# Paired changes in a minibinder against a Sulfurospirillum lipocalin

The surface this minibinder covered on its target, a bacterial lipocalin from Sulfurospirillum, comprised a loop rich in aromatic side chains, neighbouring strands and a short helical stretch, with several charged residues nearby. The binder had 67 residues in three helices. All structures and outcomes discussed here were computed, so they are plausible predictions that have not been checked by measurement.

Target sequence: MHKLWLMALVFLNAFAYELPTVPSVDMERYLGRWYEIARFDHSFERGCDEVEAFYTLRDDGMIGVENSCFKRATQKKNVAYGRAKVVDEVSRAKLKVTFFWPFYGDYWIVDVAEDYSYAMVSEPSKRYFWILSRTPTIDEDVLSRLLSYANYLGFDTEKIIWRTPLQRDEVRRE

Starting binder: MIDLSSEERLEEERKLFEKQFKKLVERFEEEAKNDDGNNFFLLQALEQAMEQRGDFDIYIDYLKENQ

A model of the two together, with the target as the first chain:
Amino acid sequence: MHKLWLMALVFLNAFAYELPTVPSVDMERYLGRWYEIARFDHSFERGCDEVEAFYTLRDDGMIGVENSCFKRATQKKNVAYGRAKVVDEVSRAKLKVTFFWPFYGDYWIVDVAEDYSYAMVSEPSKRYFWILSRTPTIDEDVLSRLLSYANYLGFDTEKIIWRTPLQRDEVRRE
Amino acid sequence: MIDLSSEERLEEERKLFEKQFKKLVERFEEEAKNDDGNNFFLLQALEQAMEQRGDFDIYIDYLKENQ
């Protein structure tokens, strides 16, 4: 009895593990423009600089998604349009996003500032990772705290690709 | 609300999925000829669609969460 219960608890914990999200999001405050400060290497952002997201409220109640970047190879601004739906009405921190219906991916708000100045976003498998900011730069002490939290959550922070306006640092090197 | 527990409803959703998957592949192939950048967001959709095609319970879970 005791050992079977312990084995069941271990088994349940292994299957019930989830990346935490913030307990509550004011979605109206979450809308608007976000600059990507950090990401993992995703095939769909390769060769993209100056990545931004713009979130709006649609007439159908979904969230309009406009993702943009500057593509180095073509020297052109690329824009993609999608839509998102909140799927956890208690927290409003778990969303589904599509760029081609009906195929959705998870969008989980792992952290967000009280003033909505920055956010950390991922999904349950932790294969995708973003740090977003209302400004193209972020205070280093805030960034240090976000990286510590990401590391605590099990993200490999050595895999992070920094905003290509690490241009401020790149310009200094050139 | 759609009752996704019935076998008939699940078969309908699988047929819709395969129809839309074919459209996504066709559009991705057409956009790839242009190399104008729209295909990079279709690539994200294709990666998600391929995962869900290989494990259809993931897609069904998304549908349940969207109700």

Each design made two changes to the reference, meaning the best binder up to that point, and was compared with it.

## L24R+D36N

L24R+D36N lowered the predicted affinity. In the starting binder, Leu24 on helix 1 lay against the target's Phe100 and Phe103, while the binder's loop residue Asp36 had no consistent partner. The variant could not be placed reliably, leaving its new contacts unknown. A charge beside two phenyl rings was a plausible cost, although neither change was tested alone.

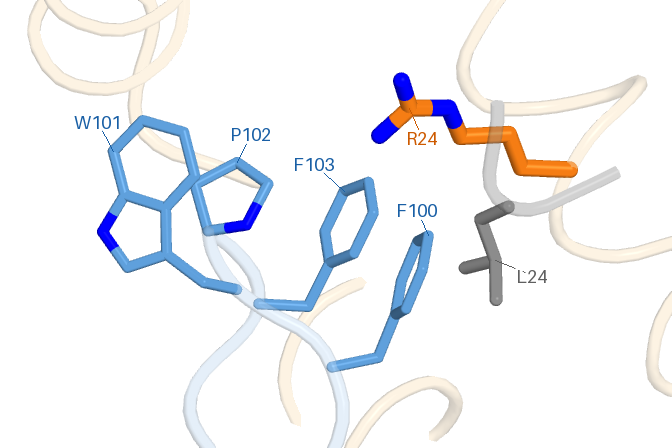
L24R beside target Phe100, Trp101, Pro102 and Phe103, with the old side chain gray, the new one orange and target residues blue. These views use one predicted model apiece and draw its polar contacts as dashes; the description keeps to bonds found in a majority of the models.

## L16V+L24V

Against the reference, L16V+L24V came out worse in predicted binding. Both leucines belonged to binder helix 1, with Leu16 touching target Trp101 and Leu24 touching target Phe100 and Phe103. No dependable complex emerged. Valine is hydrophobic too, but it is shorter and less favorable in a helix, so reach or helix stability may have suffered.

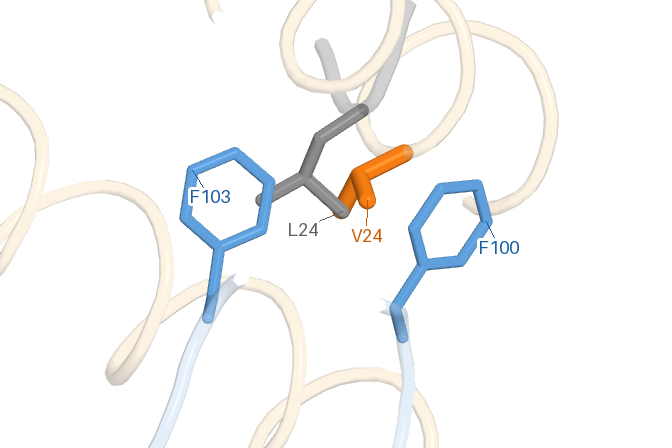
L24V with target Phe100 and Phe103.

## Q20P+Q48D

The binder carrying Q20P+Q48D was predicted to underperform the reference. Its Gln20, on helix 1, had hydrogen-bonded to the backbone of target Trp101 and rested against Trp101, Pro102 and Phe103. Its Gln48, on helix 2, had touched target Gly105. The new arrangement was uncertain, but proline cannot supply that side-chain hydrogen bond and tends to disrupt helices, while aspartate has less reach than glutamine.

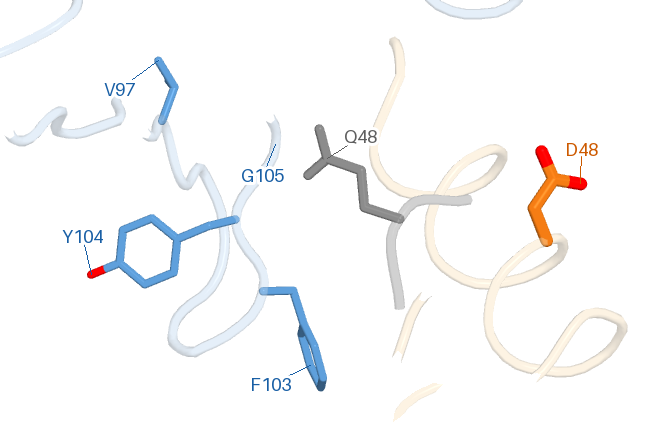
Q48D, laid onto the earlier design's pose, near target Val97, Phe103, Tyr104 and Gly105.

## L24Y+E65R

Per the model, binding moved downward after L24Y+E65R. Binder Leu24 had sat against the target's aromatic loop, and Glu65, on binder helix 3, had formed a salt bridge with target Lys96 while lying near the like-charged Asp106. Arginine might have exchanged one repulsion for another, and tyrosine might have fitted the loop poorly. Without a trustworthy placement, both ideas remained inferences.

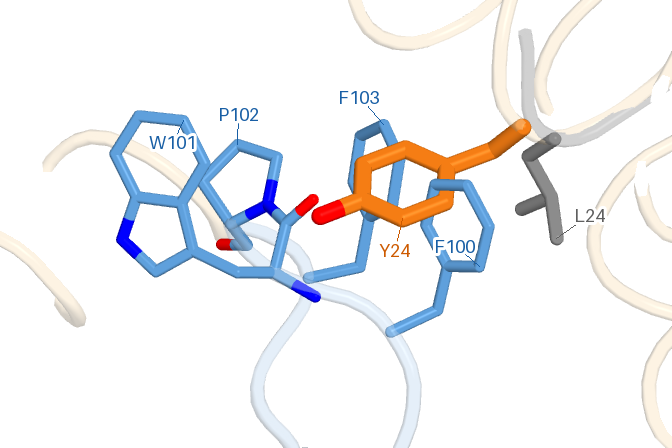
L24Y, overlaid on the earlier design's pose, with target Phe100, Trp101, Pro102 and Phe103.

## L24N+F40W

What L24N+F40W did was reduce the computed affinity. Binder Phe40, at the start of helix 2, had contacted target Phe44 and Cys48. The model settled on no clear binding mode for the variant. Tryptophan may have been too bulky there, or polar asparagine at binder position 24 may have been a poor partner for target Phe100 and Phe103.

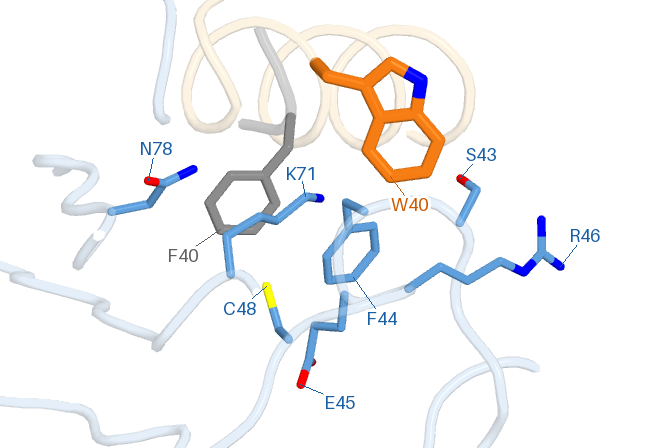
F40W, superimposed on the earlier design's pose, near target Phe44, Cys48, Lys71 and Asn78.

## N38A+Q44A

Compared with the reference, N38A+Q44A was far better in predicted binding. In the binder's loop, Asn38 had only grazed target Val79, and Ala38 similarly brushed target Lys71 and Asn78. On binder helix 2, Gln44 had contacted target Phe44 and Phe99, whereas Ala44 kept only Phe44.

The surroundings shifted as well. Binder Asp36 gained a salt bridge to target Lys76, and binder Phe40 left target Phe44 and picked up Asn67 and Ser68. Replacing a polar side chain beside aromatic rings with small, helix-friendly alanine may have let the helix seat better, though the credit could not be divided between the changes. This design became the reference.

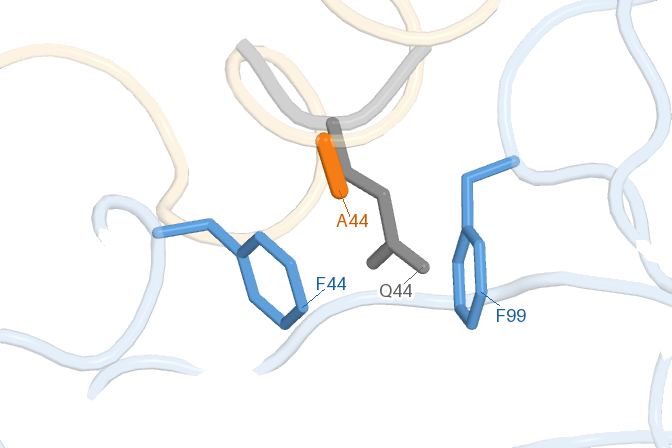
Q44A with target Phe44 and Phe99.

## Q20M+G37E

With Q20M+G37E, the binder fell far short of the new reference in modelled binding. Methionine is about as long as glutamine but lacks the amide through which binder Gln20 bonded to the backbone of target Trp101. Binder Gly37 had no lasting target contact, though its loop may have needed glycine's flexibility. The variant's position was too uncertain to distinguish these explanations.

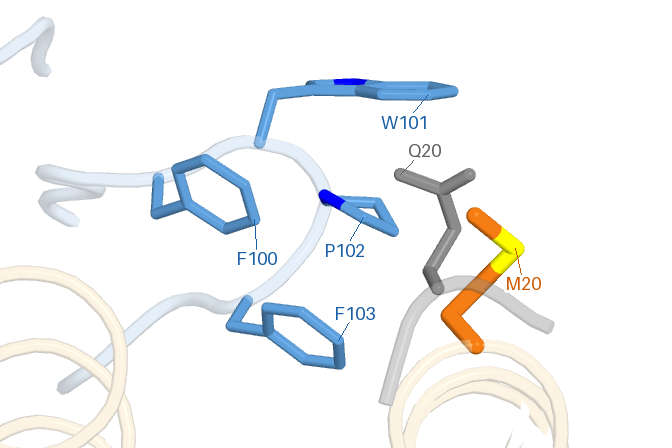
Q20M beside target Phe100, Trp101, Pro102 and Phe103.

## G37E+Q48F

Predicted binding dropped sharply after G37E+Q48F. In the reference, binder Gln48 hydrogen-bonded to the backbone of target Gly105, which a phenylalanine side chain cannot do. No reliable contacts were available for the variant. G37E had now appeared in two large losses, which cast suspicion on the loop change without isolating it.

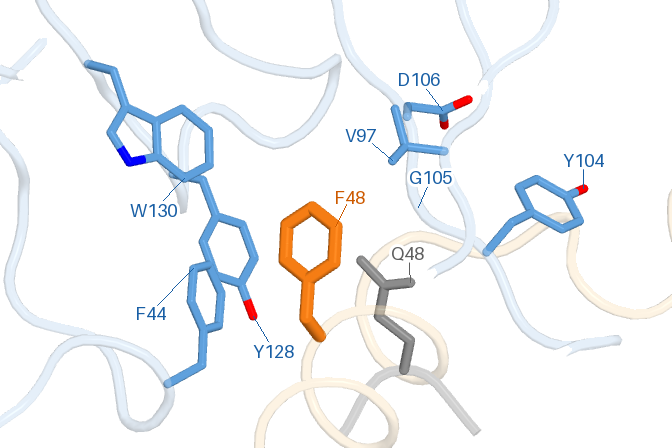
Q48F among target Phe44, Tyr104, Gly105, Tyr128 and Trp130.

## D36E+N39H

D36E+N39H greatly lowered the expected affinity. Both positions lay in the binder's loop, where Asp36 paired with target Lys76 and Asn39 hydrogen-bonded to target Asn78 and the backbone of Val79. Glutamate kept the charge and histidine could still form hydrogen bonds, so length and geometry may have mattered. The model offered no firm complex in which to check.

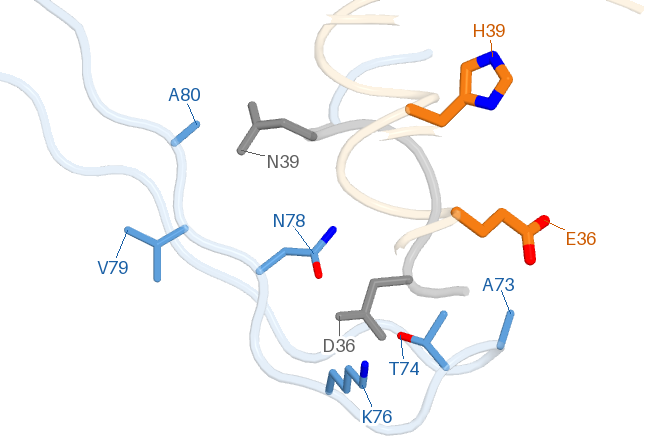
D36E+N39H near target Thr74, Lys76, Asn78 and Val79.

## F17H+F40I

The prediction for F17H+F40I was far worse than for the reference. Phe17, on binder helix 1, had leaned on target Phe103. Binder Phe40 had nestled among target Cys48, Asn67, Ser68, Cys69, Asn78 and Ala80, with its backbone bonded to Asn78. The variant had no convincing placement. Isoleucine probably could not cover that patch as a flat ring did, and histidine brought polarity to a hydrophobic contact.

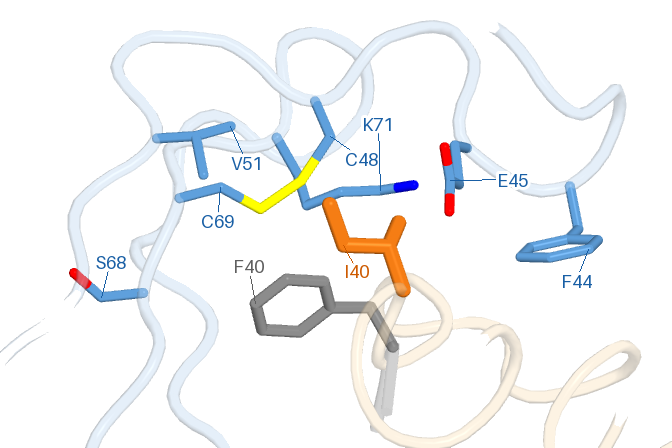
F40I with target Phe44, Cys48, Ser68 and Cys69.

## Q20D+A49F

The binder bearing Q20D+A49F was computed to trail the reference by a wide margin. Its Gln20 and its helix 2 residue Ala49 had both touched target Phe103. The new contacts were unresolved, but short, charged aspartate was unlikely to reproduce glutamine's bond to the target backbone, and a phenyl ring in place of a methyl group may have crowded the aromatic loop.

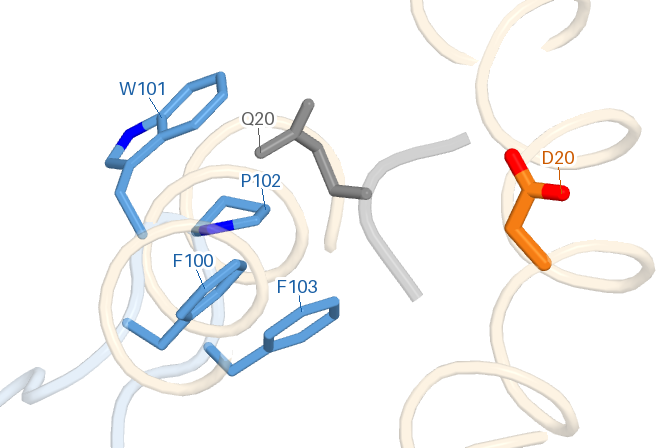
Q20D, laid onto the earlier design's pose, beside target Phe100, Trp101, Pro102 and Phe103.

## F17Y+E47R

In the model, F17Y+E47R sent binding steeply downward. Binder Phe17 had contacted target Phe103, and Glu47, on binder helix 2, had hydrogen-bonded to target Ser43. Arginine reversed the charge and replaced an acceptor with a donor, while tyrosine added a hydroxyl at a nonpolar contact. Either could have hurt, and no dependable structure showed which.

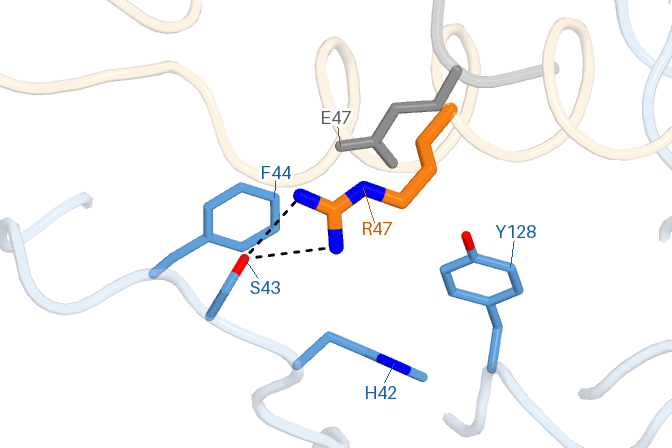
E47R near target His42, Ser43, Phe44 and Tyr128.

## F40I+Q52V

The effect of F40I+Q52V was a large fall in predicted affinity. The binder again lost the broadly engaged ring of Phe40, this time along with the helix 2 amide of Gln52, which had bonded to the backbone of target Tyr104. The complex was poorly defined. Both replacements are beta-branched, so a less stable helix may have added to the cost.

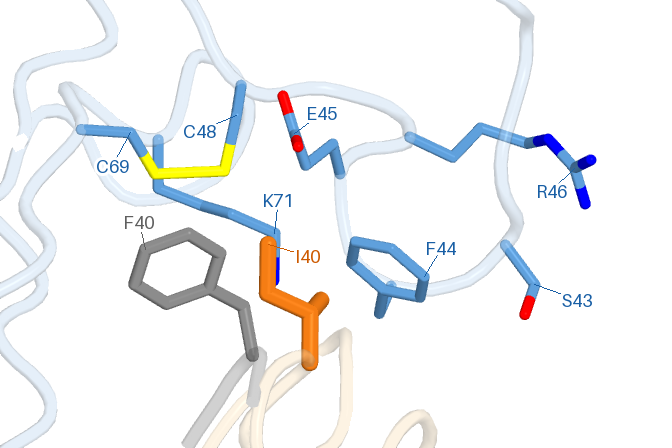
F40I beside target Ser43, Phe44, Cys48, Cys69 and Lys71.

## F41G+A49G

Set against the reference, F41G+A49G gave better predicted binding. On binder helix 2, Phe41 had contacted target Phe44, Asn67, Ala80 and Phe99, while Gly41 only skimmed the last two. Binder Gly49 likewise kept just a trace of alanine's contact with target Phe103.

Elsewhere, binder Phe21 gained contact with target Phe103, and binder Leu42 and Ala45 with target Phe100. Binder Asp36 lost its salt bridge to target Lys76, and binder Leu43 lost target Ser43. Glycine usually costs helix stability, but removing bulk may have let neighbouring residues settle onto the aromatic loop. Both changes were carried forward.

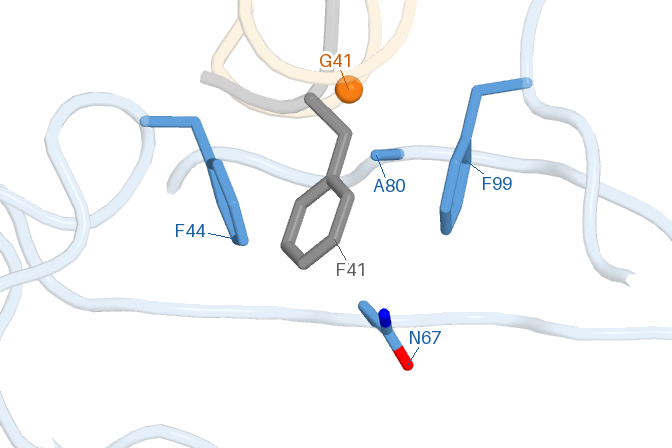
F41G with target Phe44, Asn67, Ala80 and Phe99.

## E47P+E65L

Carrying E47P+E65L, the binder was predicted to bind far less well than the updated reference. Its Glu47 had hydrogen-bonded to target Ser43 and Tyr128, whereas Pro47 made no persistent contact. Its Glu65 had formed a salt bridge with target Lys96, whereas Leu65 merely brushed target Lys85 and Val87. Binder Ala45 also lost target Phe100. The missing polar contacts, perhaps with a proline distortion of helix 2, offered a reasonable explanation.

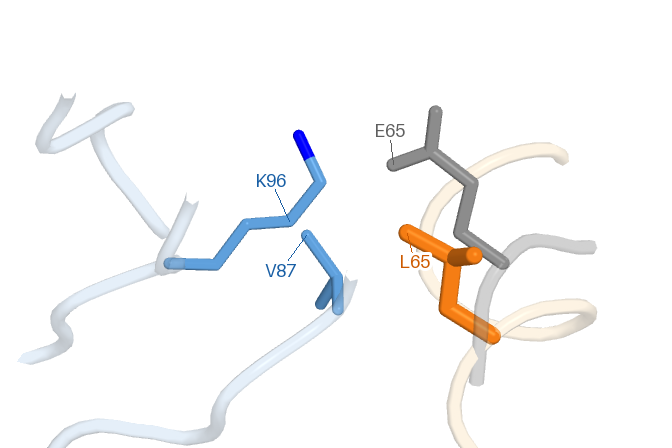
E65L with target Val87 and Lys96.

## G41M+Y62F

Modelled binding moved far downward with G41M+Y62F. Binder Met41 pressed against target Asn67, Ala80 and Phe99, where glycine had made little contact. Next door, binder Phe40 gained target Phe44 but lost Ser68 and its backbone bond to Asn78, suggesting that the restored bulk had displaced it.

On binder helix 3, Phe62 kept tyrosine's packing against target Lys96 and Tyr104 but lost the hydrogen bond to the Tyr104 backbone. Either change could have accounted for the loss.

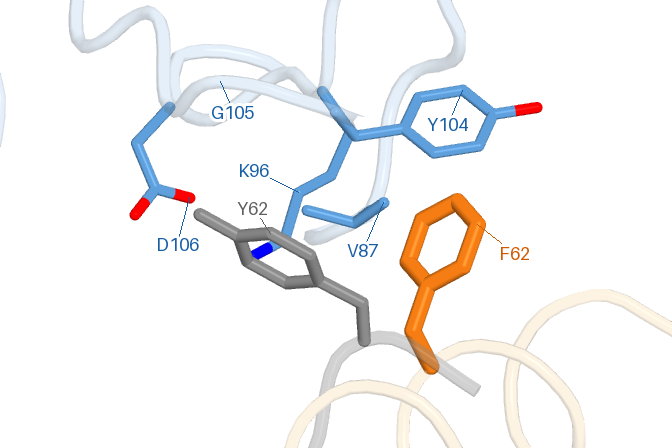
Y62F near target Lys96, Tyr104, Gly105 and Asp106.

## L24R+F40N

L24R+F40N cut the predicted affinity severely. Binder Leu24 had covered target Phe100 and Phe103, and binder Phe40 had spanned target Cys48 and the strand segments Asn67 to Cys69 and Asn78 to Ala80. The model found no credible placement, consistent with two hydrophobic anchors having become charged or polar.

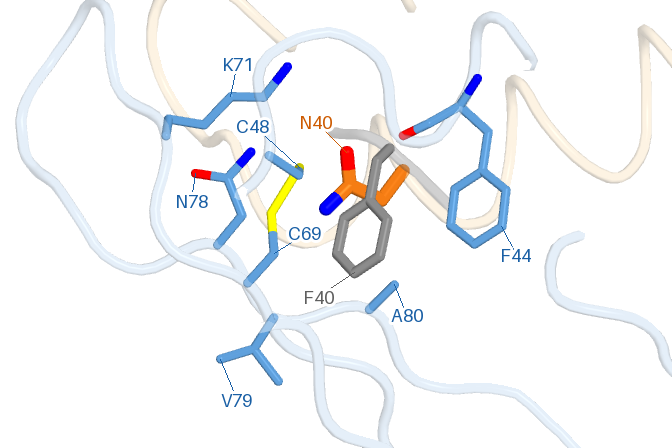
F40N among target Cys48, Cys69, Asn78, Val79 and Ala80.

## L24M+Q48F

Relative to the reference, L24M+Q48F came out better in computed binding. Binder Met24 preserved leucine's contacts with target Phe100 and Phe103, plausibly because it offered a flexible, nonpolar chain of adequate length, unlike arginine, valine, tyrosine or asparagine. Binder Phe48 kept glutamine's contacts with target Tyr104 and Gly105 and added Phe103 and Tyr128. Binder Asp35 also gained a salt bridge to target Lys76, while binder Asp36 and Glu47 picked up target Lys71 and Phe44, respectively.

Q48F had earlier been part of a large loss, so its value may have depended on its partner change or on the glycines since added to helix 2. Both changes were kept.

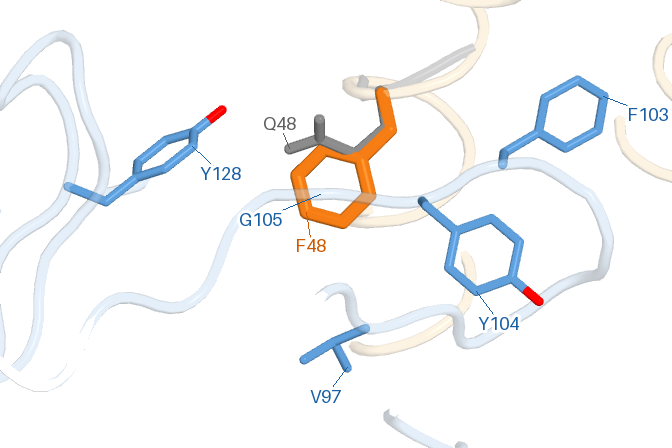
Q48F with target Val97, Phe103, Tyr104, Gly105 and Tyr128.

## L24M+N38A+F41G+Q44A+Q48F+A49G

The best design overall combined these six changes. It was predicted to bind far better than the starting binder, and its interface was modelled with confidence.

Final binder: MIDLSSEERLEEERKLFEKQFKKMVERFEEEAKNDDGANFGLLAALEFGMEQRGDFDIYIDYLKENQ

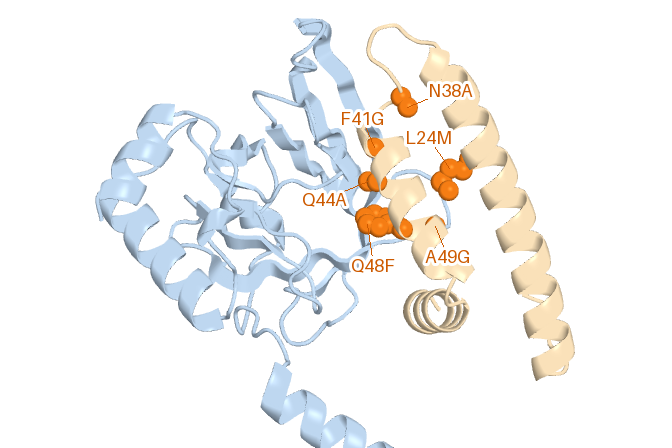
The whole final complex, with the target pale blue, the binder pale orange and side chains that differ from the start as orange spheres.

## What this target wants from a binder

The predictions favored hydrophobic cover for the target's loop from Phe99 to Tyr104. The binder supplied it through Leu16, Phe17, Phe21, Leu42, Ala45, leucine or methionine at 24 and, in the final context, Phe48. Binder Phe40 anchored a second patch around target Cys48, Cys69 and Asn78, and every design that replaced it fared worse. Small residues were favored alongside these anchors: alanine at binder positions 38 and 44, and glycine at 41 and 49.

The favored polar contacts included binder amides at 20, 39 and 52, bonded to the target backbone at Trp101, Val79 and Tyr104, and a hydrogen-bonding tyrosine at binder position 62. Acidic binder residues completed the interface, with Glu47 reaching target Ser43 and Tyr128, and Asp35, Glu51 and Glu65 pairing with target Lys76, Arg127 and Lys96.

The predictions argued against prolines in the binder's helices, charged or polar replacements for its hydrophobic anchors, loss of its acids at 47 and 65, and larger residues at its positions 37, 41 and 49. Because changes always came in pairs, each preference for a single position remained an inference.